The starting design is a 63-residue minibinder with two helices, set against a barstar domain-containing protein from Komagataeibacter.

Target sequence: MFKKDVLNNINGPWLFKTDHQPDVYNSYDPVILSGSSMQAHDAFYDEIYKKFHAPSYAGKNFNALWDILTDLSWIMNKNRYVVFFQNAEEVLIKEKENALMGFLEILEAVGRQWSQPVHQGETWDRPVMPFHSILQVKELSASRFPCTVPVIGPV

Starting binder: MRRARERLLRQLEYARRQTRRYLKRLASMTSRNSPEYQELVEDFLEFLPRFDEFLEEIRRAFQ

Predicted starting complex, target first:
């Protein structure tokens, strides 16, 4: 089990699960997503794009999602990201299982990208910063997610 | 200051960077029949009407 102060670090792991409510993490100013609103393809992107204030022209595909989440240059006054998924087991539940697995890979990869420069010119345009995602589940031992997803604690 | 206007201007800059990146990728490809080329063209064609709507959002915010 990880302590919540790992959310200040740029290093992995970048994807966690919890059985706690999002108020435990309020001091990190989390972006809170409603998994119950993210069950199908279009609604999944709509919730993410709404909460991240994505431009109205943003495409609804994984390439666009990656580009959006690794840029975020339209968001001001942020020095870290914590993305908290309420009812995370409902995310993409109406889609094929590989859609969810692809999304989980994107979340971890986005955190890794924010922790390291890719190209010197592109990296110098924005700071390296922590980017972590937390999946709220009802039962830690019987969740929909791989058992390799680490648990983050309330303290 | 108007934070919504600043966000829109940054989103406009984001569109400019992404459009240049897409055009460079298309220009570097040697086959117009490849699935990769067709996917990029389709993505760009879907983007255009959404970008027209975004420009109207800009117009309203600065009126």
């Amino acid at each position: 089990m990880f302590k919540k102060d790992v959310l200040n670090n740029i290093n992995g792991p970048w994807l966690f699960k919890t059985d706690h409510q999002p108020d435990v993490y309020n001091s990190y100013d989390p972006v809170i997503l409603s998994g119950s609103s993210m069950q199908a393809h279009d609604a999944f992107y709509d919730e993410i794009y709404k909460k991240f204030h994505a431009p109205s022209y943003a495409g609804k595909n994984f390439n666009a999602l990656w580009d959006i989440l690794t840029d975020l240059s339209w968001i001001m006054n942020k020095n870290r990201y914590v993305v908290f998924f309420q009812n995370a087991e409902e995310v993409l539940i109406k889609e094929k299982e590989n859609a969810l697995m692809g999304f989980l890979e994107i979340l971890e990869a986005v955190g890794r990208q924010w922790s390291q420069p890719v190209h010197q010119g592109e990296t110098w345009d924005r700071p390296v910063m922590p980017f972590h995602s937390i999946l709220q589940v009802k039962e830690l031992s019987a969740s929909r997610f791989p058992c390799t997803v680490p648990v983050i604690g309330p303290v | 200051m108007r934070r919504a206007r600043e966000r829109l201007l940054r989103q406009l800059e984001y569109a400019r960077r992404q459009t240049r990146r897409y055009l460079k990728r298309l220009a570097s490809m040697t086959s117009r029949n490849s699935p990769e080329y067709q996917e990029l063209v389709e993505d760009f064609l879907e983007f255009l009407p959404r970008f027209d709507e975004f420009l109207e959002e800009i117009r309203r915010a600065f009126q």

Helix 1 makes most of the contacts, running past the target's M76, W74, D71 and D67. Helix 2 gathers F47, F51 and F54 around the target's Y57. All structures and binding outcomes here are computed predictions, not laboratory measurements.

Each variant is made from the current lead, initially this design, and its mutations carry forward only if it takes over. Mutations always refer to the binder.

## Variant 1: R10V and R17M

R10 lies against the target's S73, W74 and M76, while R17 forms a salt bridge with D71 and a hydrogen bond with S73. Predicted binding is much weaker, with no reliable placement for the binder. Neither new side chain can make arginine's polar bonds, which may be why.

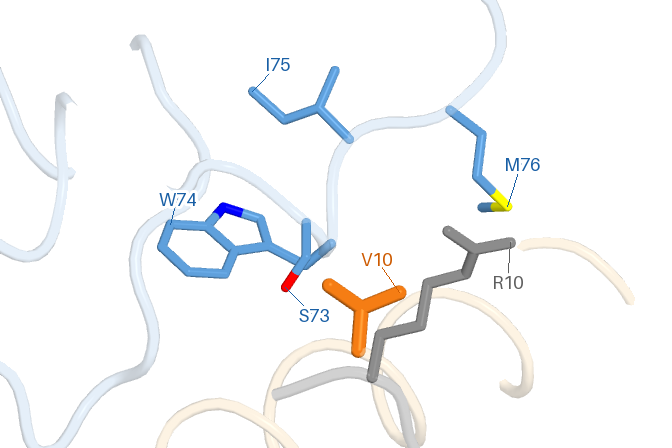
R10V beside target S73, W74 and M76, overlaid on the earlier pose, with the old side chain gray, the new orange and the target blue. Here and below, any dashes link polar atoms that lie close in one sampled model; the description keeps to bonds found in a majority of the models.

## Variant 2: Q11L and Y14H

Q11 hydrogen-bonds to the backbone of target H53, and Y14 sits among P55, Y57, I68, D71 and W74. The modelled interaction gets far weaker. Leucine loses the H53 bond, and histidine bonds to Y57 but leaves P55 and I68. Either loss could matter.

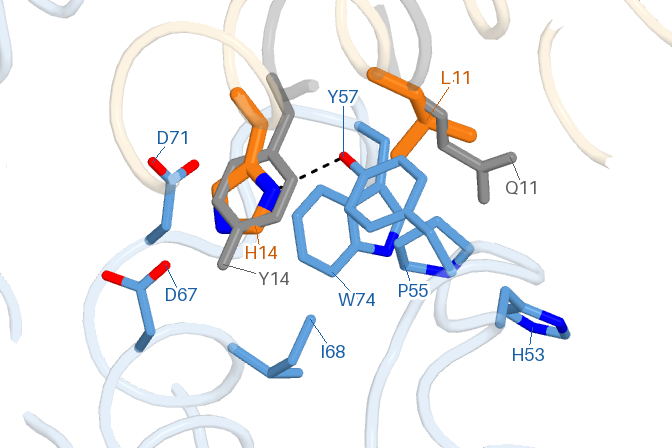
Q11L and Y14H near target H53, P55, Y57 and W74.

## Variant 3: E6W and F51M

E6 rests on the target's M76, and F51 on its Y57. This variant is predicted to bind much more weakly. M51 still reaches Y57, but the tryptophan finds no stable partner, and the binder shifts, taking R10 off M76.

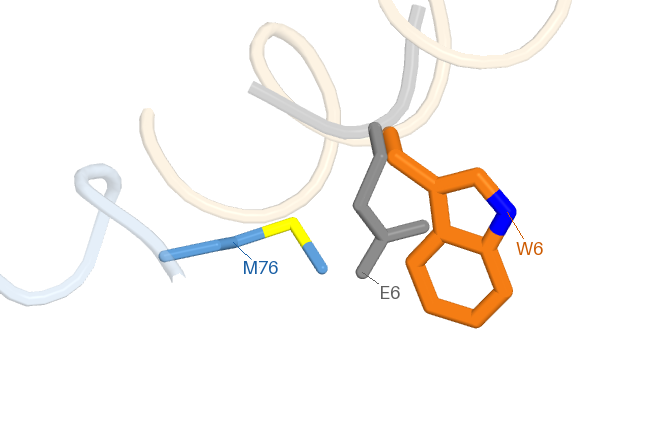
E6W and target M76.

## Variant 4: R7V and R21N

R7 touches the target's H53 and W74, and R21 pairs with D67. Predicted binding weakens sharply. Valine only grazes W74 and M76, and asparagine loses the salt bridge. Both may be too short, and new hydrogen bonds from helix 2 do not compensate.

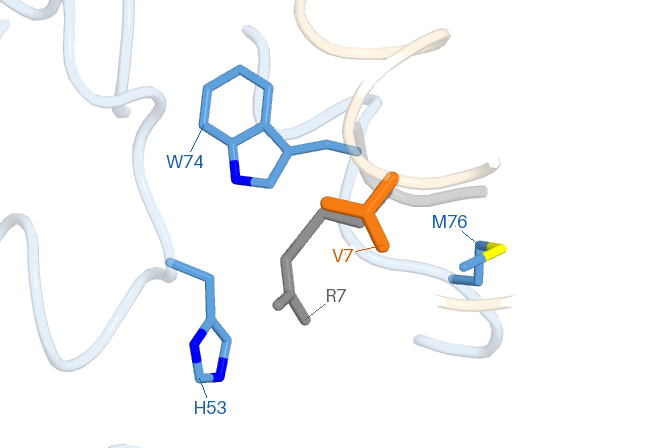
R7V with target H53, W74 and M76.

## Variant 5: R21K and F54I

These mutations alter the salt bridge to target D67 and a ring lying on Y57. The modelled interaction is far weaker, and no convincing pose emerges. Keeping one position positive and the other hydrophobic is not enough, so shape may matter too.

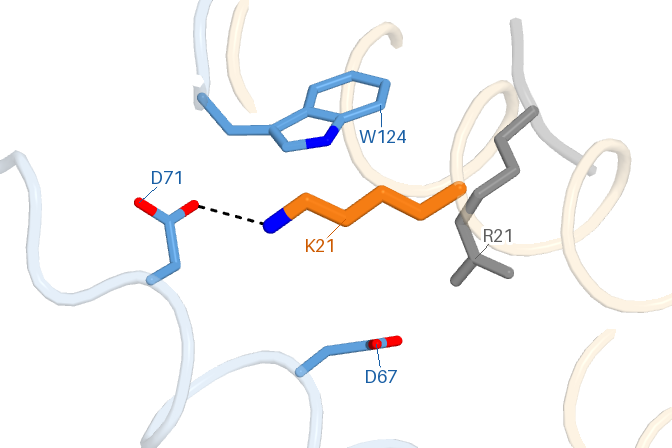
R21K near target D67, D71 and W124.

## Variant 6: R7L and F47A

R7 leans on the target's H53 and W74, and F47 on Y57. Predicted binding is weaker. Leucine keeps both of arginine's partners, while alanine loses Y57. That suggests the missing ring is costly, though contacts also rearrange along helix 1.

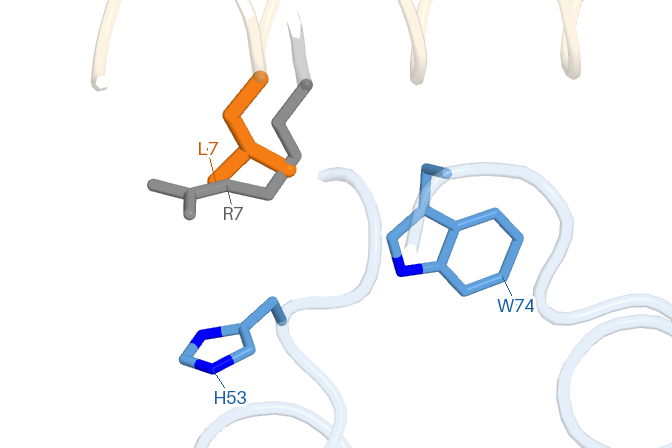
R7L against target H53 and W74.

## Variant 7: R10N and F47V

R10 spans the target's S73, W74 and M76, and F47 borders Y57. The pair is predicted to bind far more weakly. Valine still touches Y57, but asparagine keeps only W74, probably lacking the length to cover that patch.

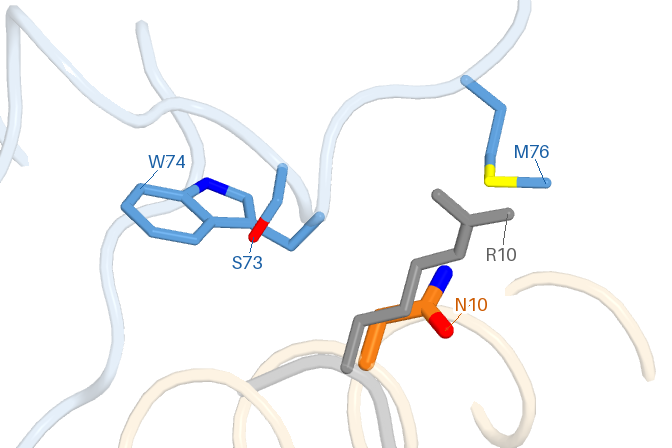
R10N beside target S73, W74 and M76.

## Variant 8: E6D and F54H

E6, which touches target M76, gets shorter, and F54, next to Y57, gets more polar. Predicted binding falls steeply, leaving the binder's position uncertain. Histidine may be a poor partner for Y57 here, but the two effects cannot be separated.

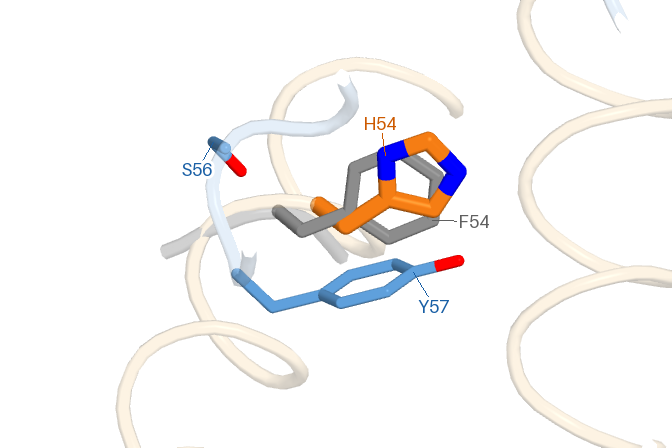
F54H near target S56 and Y57.

## Variant 9: Y14L and V41A

Y14 stretches across the target from P55 to W74, whereas V41 has no lasting contact. The modelled interaction gets much weaker. Leucine touches only W74 and the binder moves, losing R10's bond to S73. Branched leucine may fit awkwardly, though V41A could also affect the binder's fold.

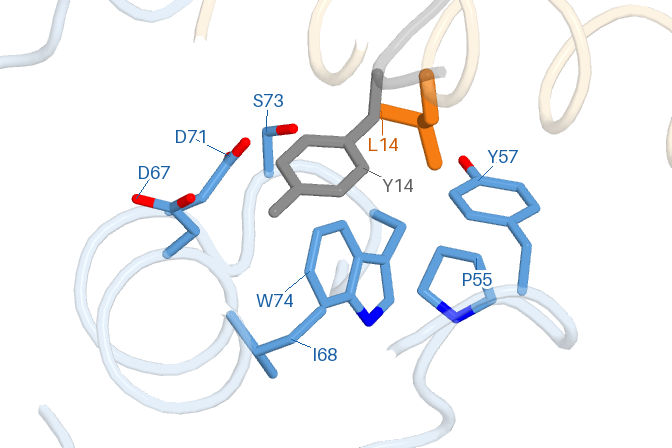
Y14L among target P55, Y57, I68, D71 and W74.

## Variant 10: E39A and F47N

E39 just brushes the target's N63, and F47 sits on Y57. Predicted binding is far weaker. Alanine makes no lasting contact, and N47 trades Y57 for G59, A64 and D67. Its new hydrogen bonds seem a poor exchange for aromatic packing.

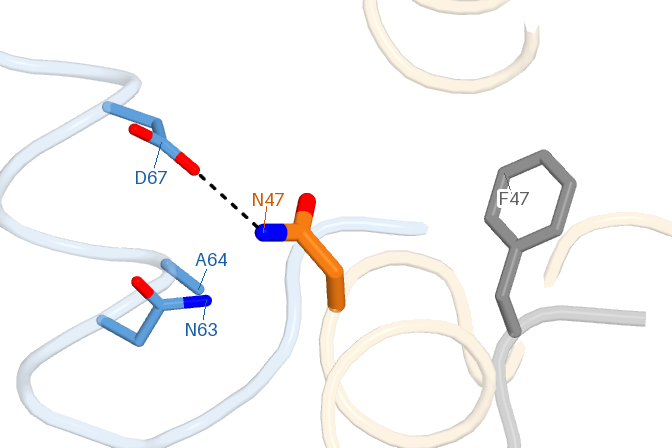
F47N near target N63, A64 and D67, with the old binder overlaid on the new pose.

## Variant 11: E6Y and R10N

Both original residues touch the target's M76, and R10 also bonds to the backbone of S73. The result is much weaker predicted binding, without a dependable pose. It echoes the earlier R10N variant, although E6Y may contribute.

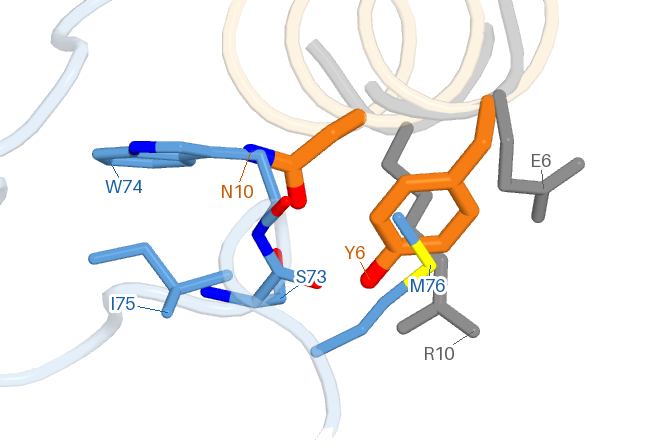
E6Y and R10N near target S73, W74 and M76, overlaid on the earlier pose.

## Variant 12: A15I and E57M

A15 sits against the target's Y57, bonding to it through the backbone, and the binder's E57 hydrogen-bonds to S56. The modelled interaction weakens greatly, and the binder has no clear placement. Isoleucine may crowd the tyrosine, and methionine cannot reproduce glutamate's bond.

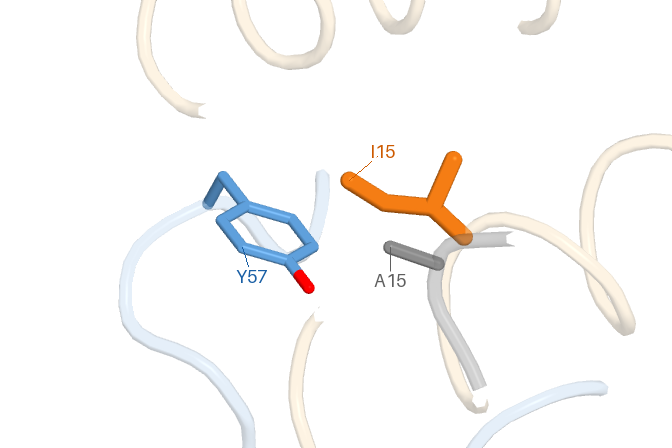
A15I beside target Y57.

## Variant 13: D43E and R50A

D43 has no stable target contact, while R50 touches Y57 and bonds to the backbone of A58. This variant is predicted to bind more tightly and becomes the current lead.

E43 reaches the target's N61 and hydrogen-bonds to N63, and A50 still touches Y57. The binder's Y22 and R25 also engage these asparagines. Glutamate's extra length may help, as may removing arginine's bulk, but neither is tested alone.

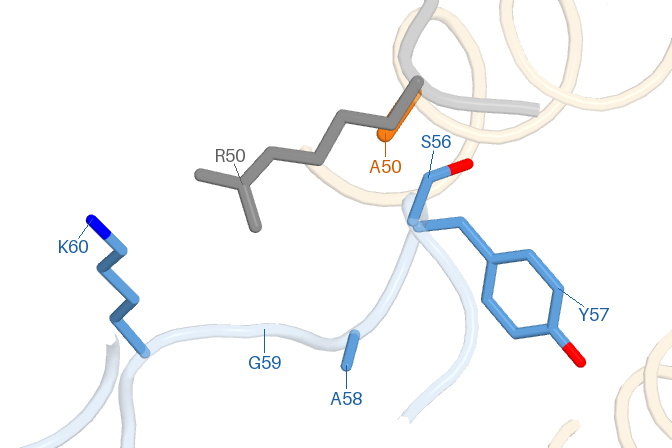
R50A beside target S56, Y57 and A58.

## Variant 14: A15Y and F47Y

In the new lead, A15 and F47 both touch the target's Y57. Predicted binding becomes far weaker, with no trustworthy pose. A ring at 15 probably needs more room than there is, and the added hydroxyl at 47 may also interfere.

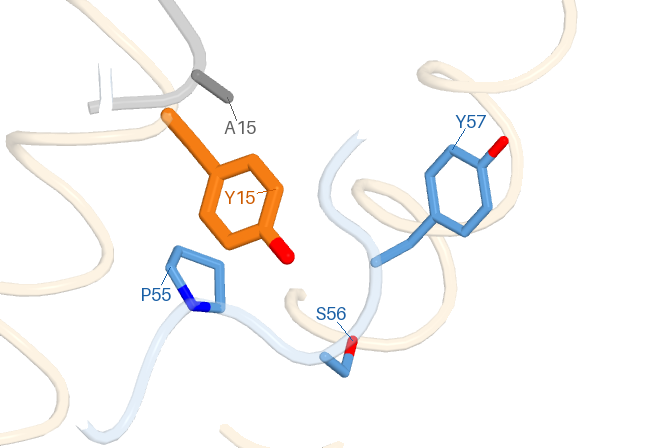
A15Y near target P55, S56 and Y57.

## Variant 15: Y14A and A15G

Y14 now touches the target's P55, Y57, D67, I68, D71 and W74, and A15 lies against Y57. The modelled interaction gets stronger, making this the current lead.

A14 keeps only W74, G15 retains the backbone bond to Y57, and the binder's Y22 comes to rest on N63. The lost contacts do not explain the gain. Perhaps shrinking both neighbours lets the helix settle better, which histidine or leucine at 14, with A15 still present, did not allow.

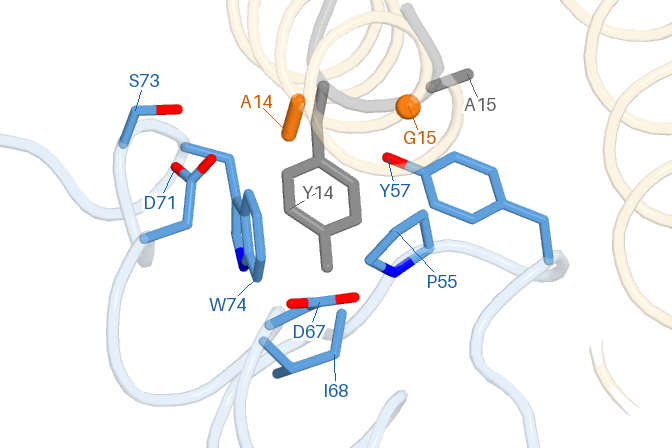
Y14A and A15G facing target Y57, I68, D71 and W74.

## Variant 16: R3W and R17L

R3 skims the target's M76, while R17 bonds to D71 and S73 and lies against W124. The variant is predicted to bind more weakly. Tryptophan settles on M76, but leucine only grazes D71 and E122. The lost salt bridge and hydrogen bond likely outweigh the new packing.

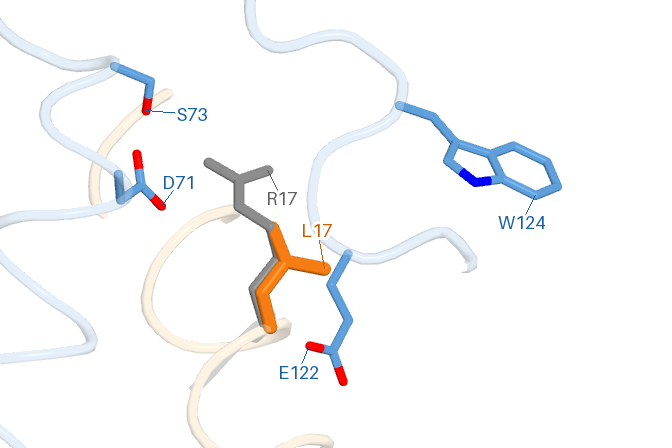
R17L among target D71, S73, E122 and W124.

## Variant 17: R7W and R25V

R7 touches the target's H53, and R25 lies on N63 while pairing with D67. Predicted binding is much weaker, and the pose is unresolved. Valine cannot pair with aspartate, a plausible cost, though the tryptophan may also fit poorly.

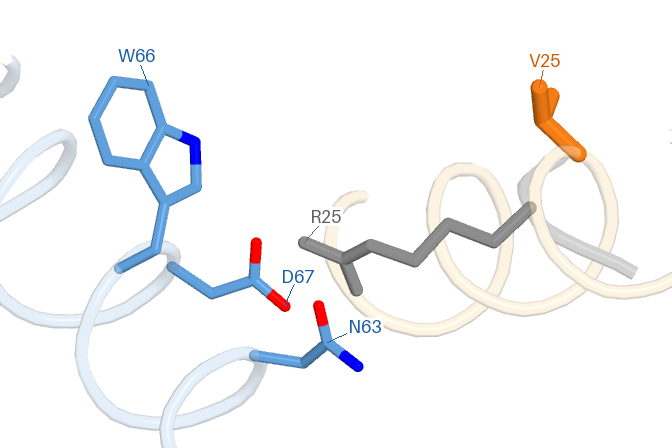
R25V near target N63, W66 and D67, overlaid on the earlier pose.

## Variant 18: R10Y and F51Y

R10 covers the target's S73, W74 and M76, and F51 touches Y57. Predicted binding is essentially unchanged, so the current lead stays. Both tyrosines keep those partners, although the bond to S73's backbone disappears. Coverage may matter more than charge at position 10, which would fit the poorer results with valine and asparagine.

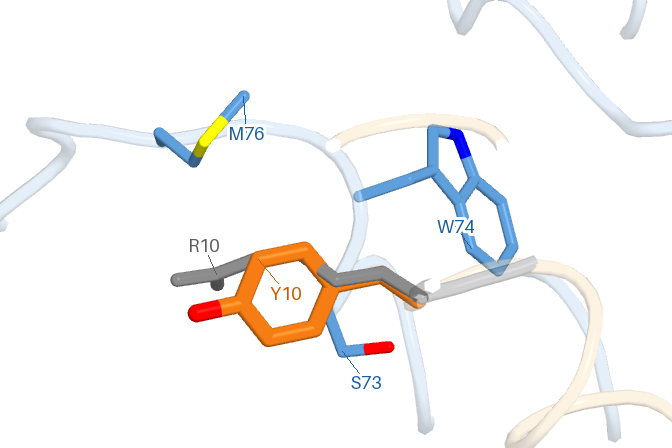
R10Y against target S73, W74 and M76.

## What the target wants

The best design is variant 15, carrying Y14A, A15G, D43E and R50A. It has a confidently modelled interface and is predicted to bind far more tightly than the start.

Final binder: MRRARERLLRQLEAGRRQTRRYLKRLASMTSRNSPEYQELVEEFLEFLPAFDEFLEEIRRAFQ

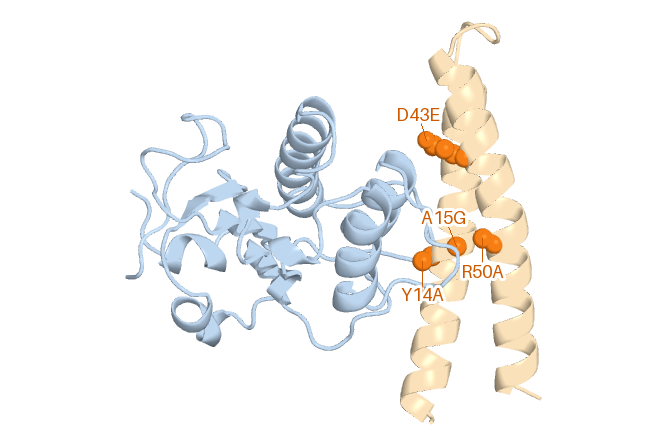
The final complex, with the target pale blue, the binder pale orange and the changed side chains as orange spheres.

Because mutations came in pairs, advice for any one position is an inference. The predictions favor arginines at binder positions 17, 21 and 25, facing the target's acidic D71 and D67, with R20 also reaching E122. Position 10 appears to need a large side chain, arginine or tyrosine, across S73, W74 and M76. E6, R7 and Q11 are best kept for the surface around M76 and H53.

Around the target's Y57, the predictions favor aromatic rings at 47, 51 and 54, with tyrosine apparently tolerated at 51. They also favor alanine and glycine together at 14 and 15, and alanine at 50 alongside a glutamate at 43 that reaches N61 and N63. They argue against adding bulk at 15, shortening position 10, replacing F47 or F54, and giving up the salt bridges for uncharged side chains.